Minibinder variants against a bacterial head decoration protein

Target, the head decoration protein: MSNFIGANVTNVTKKNQSDVVIKKVISTVANVTLPEGEEVLEPGQVLVTMNGGATFDVAAVDAEANGILCEALTATGDAEVLLIGVVREKYLTGLDVSHKEHLFANKIILK

Starting minibinder, 63 residues: SSNLAIIERNPEFFKSLPPGLLQIILNAKRKADAEAAAAGGKVPHPRFRFEEKRLSEESLLNA

Folding the sequences together gives this model.
């Protein structure tokens, strides 16, 4: 007897890097700032660097976003940042419509 | 394989990058190479990674 259509229940109740990043072409460990008042940045946080990758910050509205956080960050410090690749838009944190042209120009493709 | 190899294999892709992005990539590679040299070349978990042998905008869009 075959029960078919029974949902293959794999509950994903929290976000991780494999939910966010479909394809990792280039990534690097870089210093990421945890904003004052935040306890954690999740994988998928939209980031920006304006100093050549020396530090990445949470991308504010209109920022020229150029990185995606690949792992949780609980204190200012080193974390993996995606520079070129493919991500699931649904799982990004802090994504603003203003970021999309910059991410695309930097070869971070949103699916 | 080095970060220069990925650039040499994908010249049109890297030519199309914003200059700031290329500089970020080169800075990251330079930092990773310096750390590997300080460790005597044995770094099991490299701080700079690339995972694509052939790279184009089309291959990214089709992933």

The site centers on a target strand running from I22 to V29, which pairs with the backbone of binder residues R47, R49 and E51. Target V25, I26, L83, I84 and V86 offer nonpolar surface, while K23, K24 and K107 bring positive charge. All structures and binding effects here are computed, not measured, and reflect how a structure prediction model judges the interface. Each mutant is made from and compared with the template, the best design so far.

What happens with F48M and F50I, both in the binder's strand? The mutant scores about level with the template, which is kept. F48 rests against target I26, whereas M48 only grazes I26, S27 and T28. Position 50 goes the other way, from brushing target V25 and I26 to packing against I26, so the changes may offset each other.

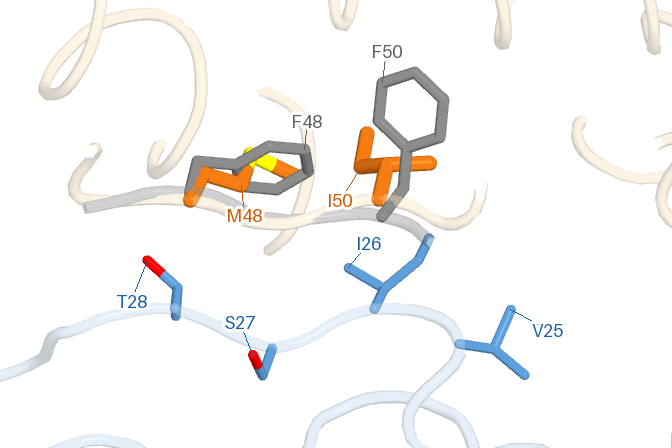
F48M and F50I beside target V25, I26, S27 and T28, with old side chains in gray, new ones in orange and target residues in blue. Only one of the repeated predictions is pictured each time, with dashes for its possible hydrogen bonds; the text follows the consensus of the predictions, so the two can differ.

How does F48M fare with L60I, in the binder's fourth helix? Predicted stability is essentially unchanged, and neither replacement is kept. M48 again makes only glancing contact, while position 60 trades target V86 for V25, one nonpolar partner for another.

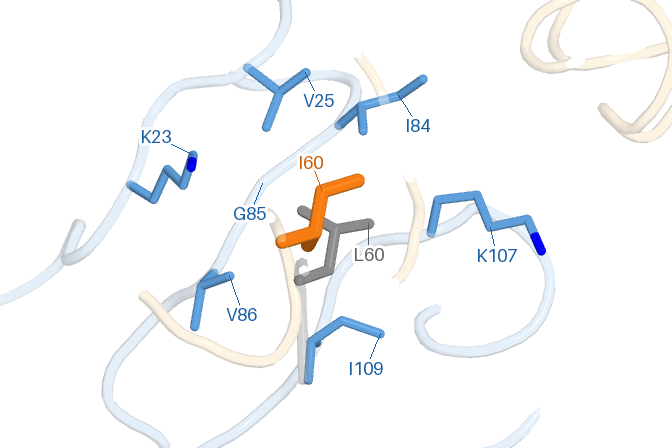
L60I with nearby target residues, including V25, I84 and V86.

What follows from L21Y in the third helix and F50E in the strand? This pair scores far below the template. L21 normally lies against target I84 and N106, and F50 skims V25 and I26. The mutant cannot be placed reliably, so its contacts are unknown. Crowding by tyrosine or a charge beside nonpolar surface could each be responsible.

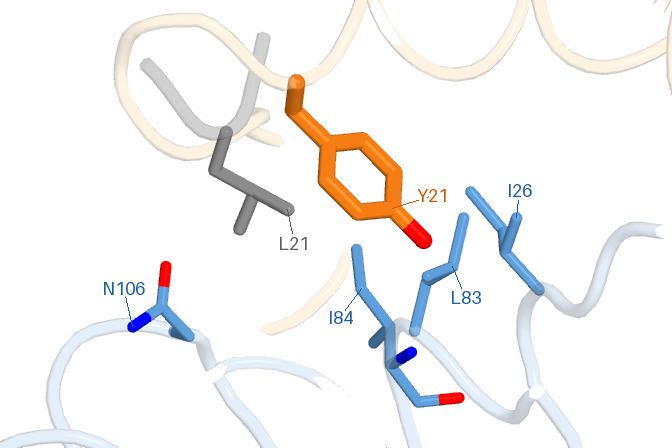
L21Y with target I26, L83, I84 and N106.

What does the loop replacement L17W do? It is predicted to destabilize the complex severely. L17 sits against target K107, but the mutant has no dependable bound arrangement. A reasonable inference is that this spot has room for leucine and not for tryptophan's double ring.

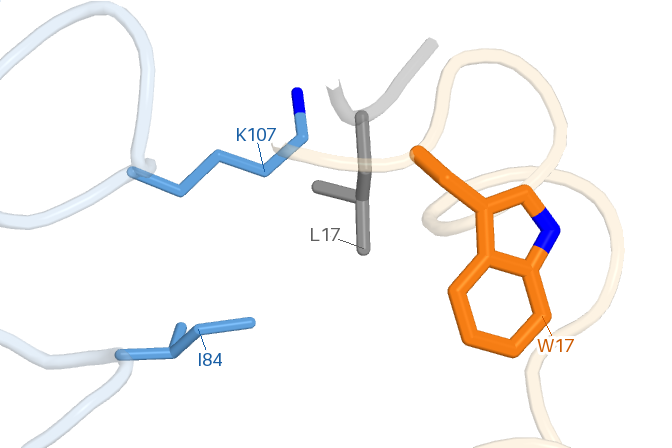
L17W with target I84 and K107.

How do F14T, in the second helix, and E52R, in a loop, compare with the template? Together they score below it. The F14 ring covers target I26, a contact the shorter threonine loses, and neither residue at binder position 52 touches the target consistently. Lost packing is a plausible cause, though added positive charge near a lysine-rich site may contribute.

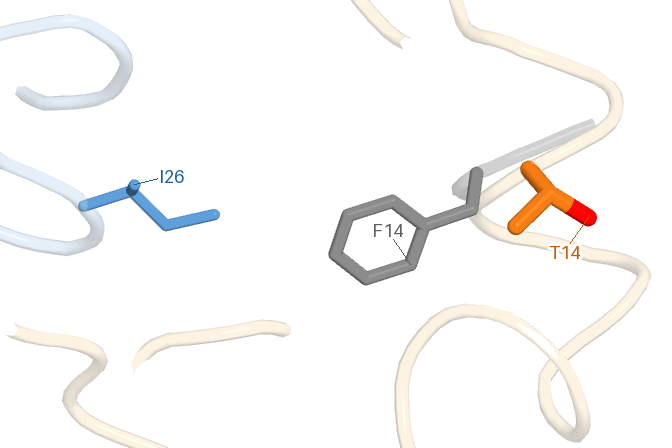
F14T beside target I26.

What about E52D alone? The mutant is on a par with the template, which stays. Aspartate preserves the negative charge and, like glutamate, finds no lasting partner on the target.

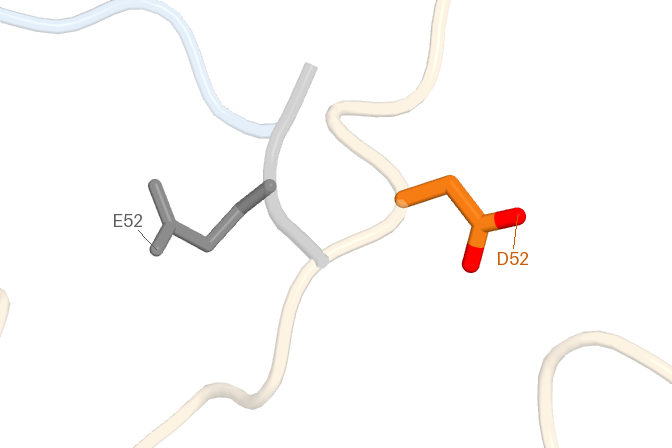
E52D, with the old binder laid onto the new pose and no target residue near enough to draw.

What is the effect of I25L in the third helix with E57M in the fourth? The predicted complex is destabilized. L25 retains isoleucine's contact with target I26 and adds L83. M57 lies against target F104 and K107 but cannot form the salt bridge that E57 makes with K107. Losing that charge pair may outweigh the added packing, although the replacements are not tested separately.

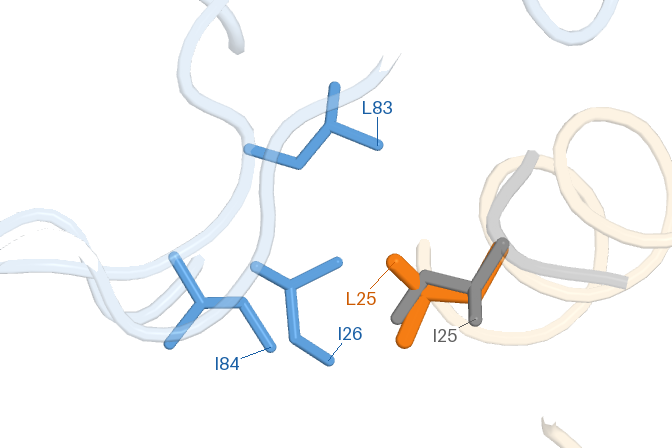
I25L with target I26, L83 and I84.

Where does a mutant with F50W and E52F rank? It roughly ties with the template and is not carried forward. W50 skims target V25 and I26 just as phenylalanine does, and binder position 52 still has no steady partner. The extra aromatic surface appears to go unused.

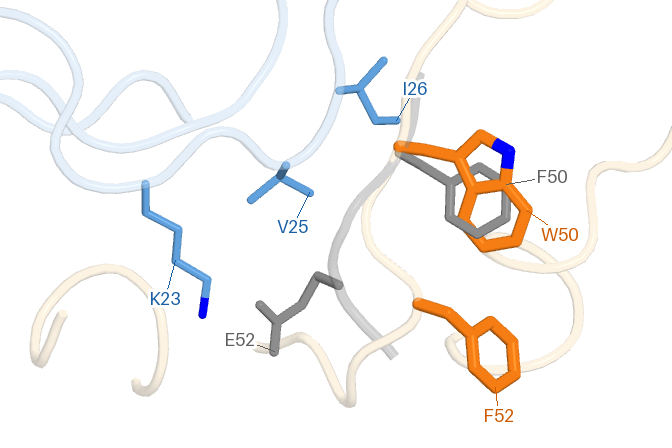
F50W and E52F with target K23, V25 and I26.

What comes of P18W, in a loop, and L61D, in the fourth helix? A large destabilization is predicted. In the template, P18 touches target A105, while L61 packs against target I109 and hydrogen-bonds to K111 through a backbone group. No trustworthy pose emerges for the mutant. Swapping a rigid proline for a bulky ring could be costly, as could putting a charge against isoleucine.

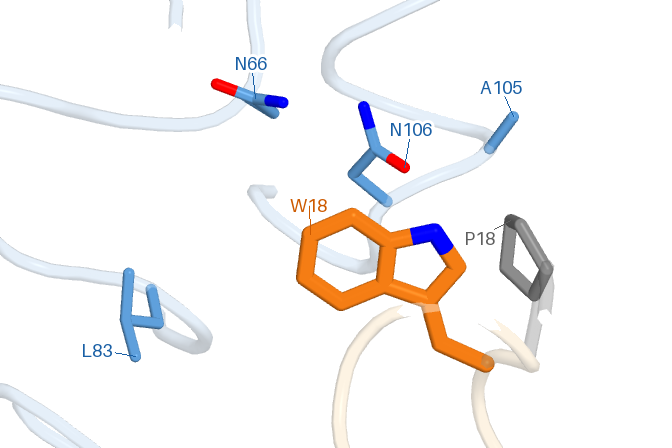
P18W with target N66, L83, A105 and N106.

How does the loop charge reversal R54D fare? It scores above the template and takes its place. R54 has no consistent target contact, whereas D54 settles against target K23. An acidic side chain probably suits the neighborhood of target K23 and K24 better than another positive charge. Packing also shifts elsewhere: binder L17 and I25 reach target I84, while binder F14 leaves target I26.

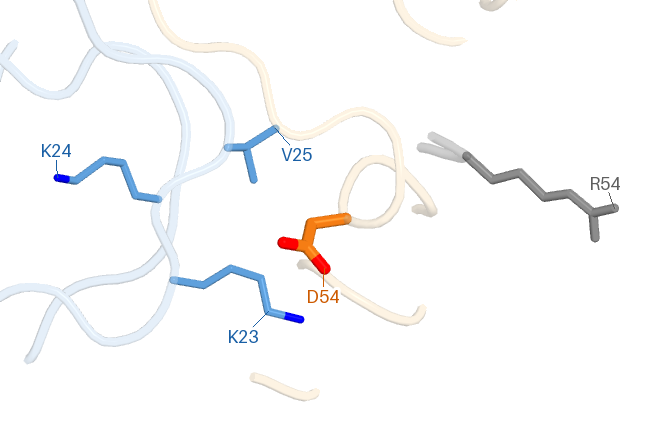
R54D near target K23, K24 and V25, with the old binder laid onto the new pose.

What happens when D54E is combined with S59E, in the fourth helix? There is no clear change in predicted stability, so D54 and S59 remain. E54 still touches target K23 and extends to V25. E59 forms a salt bridge with K23 in place of serine's hydrogen bonds, but binder A63 loses its contacts with target K23, V86 and K111, perhaps cancelling any gain.

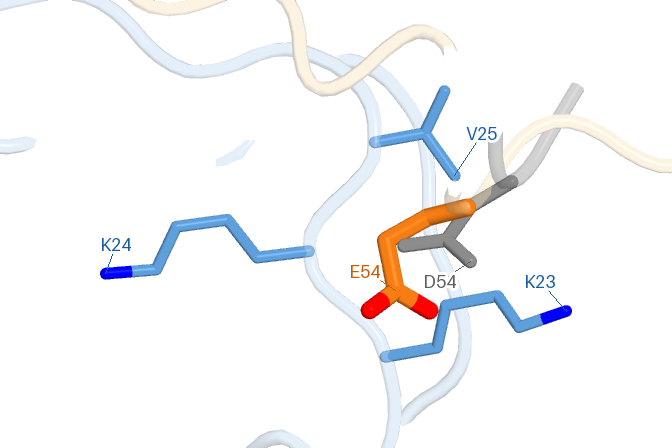
D54E with target K23, K24 and V25.

What do L21Q, in the third helix, and L55V, in a loop, do together? They are predicted to stabilize the complex, and both enter the template. Q21 gives up leucine's contact with target I84, stays against N106, and hydrogen-bonds to the backbone of N66 and L83. V55 only grazes target V25, which L55 packs against. The new hydrogen bonds are an appealing explanation, but this mutant does not isolate them.

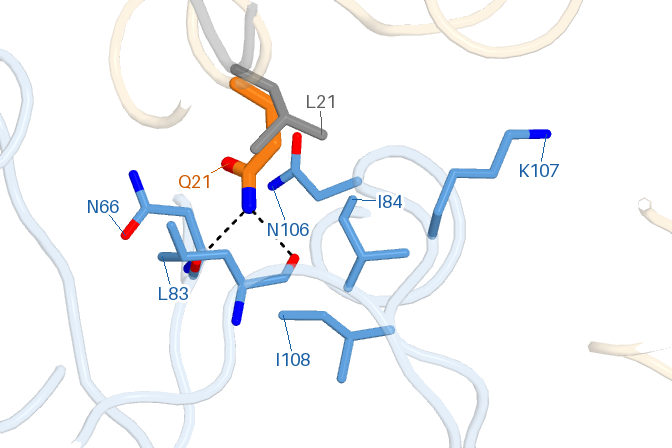
L21Q among target residues including N66, L83, I84 and N106.

How does the strand respond to F48N? The mutant scores below the template. Asparagine hydrogen-bonds to target T28 but abandons the ring's packing against I26, and binder D54 loses its packing on target K23. A polar bond here seems a poor exchange for nonpolar contact.

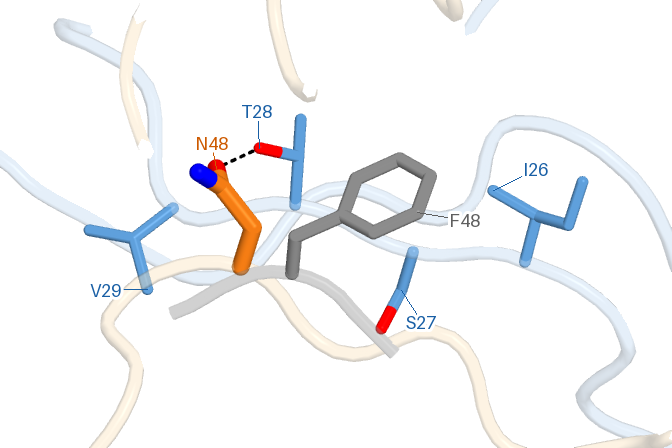
F48N with target I26, S27, T28 and V29.

And F48M with V55L, which restores the starting leucine? The result is about even, leaving the template unchanged. M48 leans on target T28 instead of I26, and L55 fits against V25 and I26 where valine hardly reaches. This hints that Q21 matters more than V55 in the earlier gain, though F48M clouds the comparison.

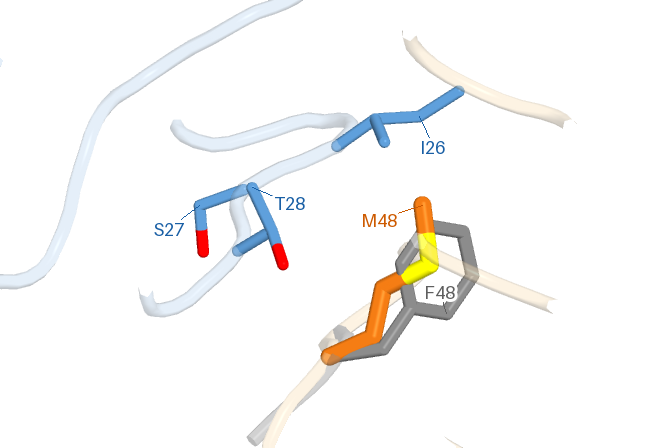
F48M with target I26, S27 and T28.

What does I24L do in the third helix? It makes little predicted difference and is not kept. Both isomers touch target T49, N66 and L83, with leucine exchanging G52 for F56. This patch apparently accepts either branching pattern.

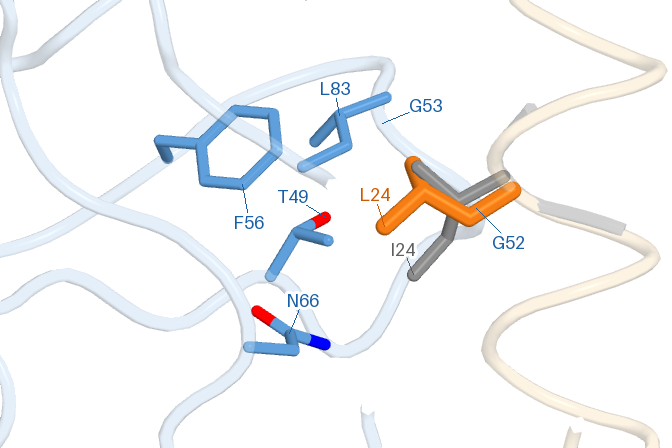
I24L with target T49, G52, G53, F56, N66 and L83.

Where do F13H, in the second helix, and D54A leave the design? It scores far below the template. F13 lies across target I26 and I84, while H13 holds no steady contact. A54 touches target K23 and V25 but lacks the salt bridge that D54 makes with K23 in this template. Either loss, or both, could account for the drop.

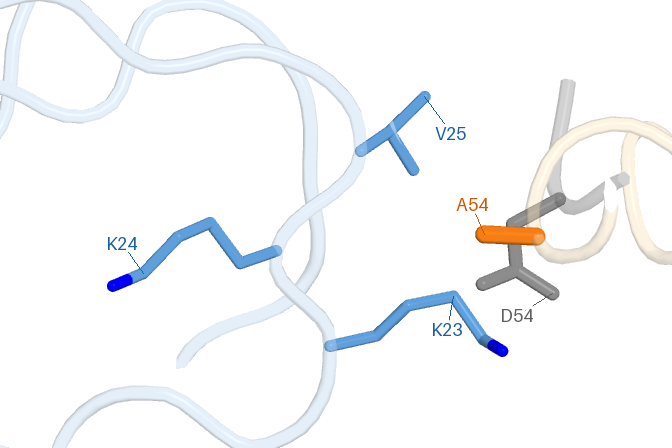
D54A with target K23, K24 and V25.

What results from K29A, in the third helix, with F50I? The mutant scores above the template and replaces it. Binder position 29 has no steady target contact before or after, and I50 keeps target I26 while losing V25. Elsewhere, binder F14 takes over from F13 at target I26, and binder L17 regains target I84. These contacts do not clearly explain the gain, and neither replacement can be credited alone.

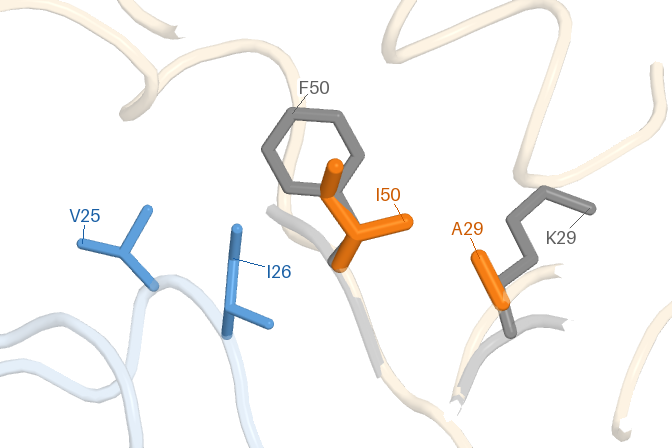
F50I and K29A, shown with target V25 and I26.

The best design overall carries L21Q, K29A, F50I, R54D and L55V, and scores far above the start, with a confidently predicted interface. Its sequence is: SSNLAIIERNPEFFKSLPPGQLQIILNAARKADAEAAAAGGKVPHPRFRIEEKDVSEESLLNA

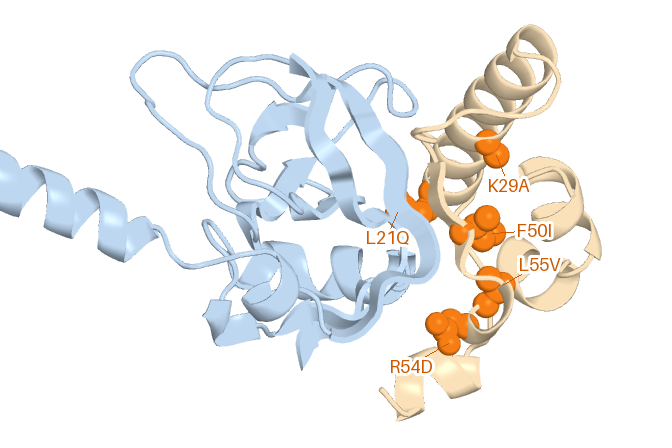
The whole final complex, with the target in pale blue, the binder in pale orange and side chains that differ from the start as orange spheres.

The predictions favor a binder that pairs its backbone with the target strand at V25, S27 and V29, and covers target I26, L83 and I84 with nonpolar side chains. Binder F13, F14, L17, I24, I25, F48, I50 and L60 supply that cover. Leucine is tolerated at 24, as is methionine at 48 in the pairs tested. Around this core, the favored pattern is glutamine at 21 to reach the target backbone, an acidic residue at 54 beside target K23, and glutamate at 57 facing target K107, though the evidence for 21 and 57 comes from paired replacements.

The clearest things to avoid in the binder are tryptophan at 17, asparagine at 48 and arginine at 54. With less certainty about which partner is responsible, the predictions also disfavor polar replacements for F13 or F14, large rings at 18 or 21, acidic residues at 50 or 61, and removing the negative charge at 54 or 57.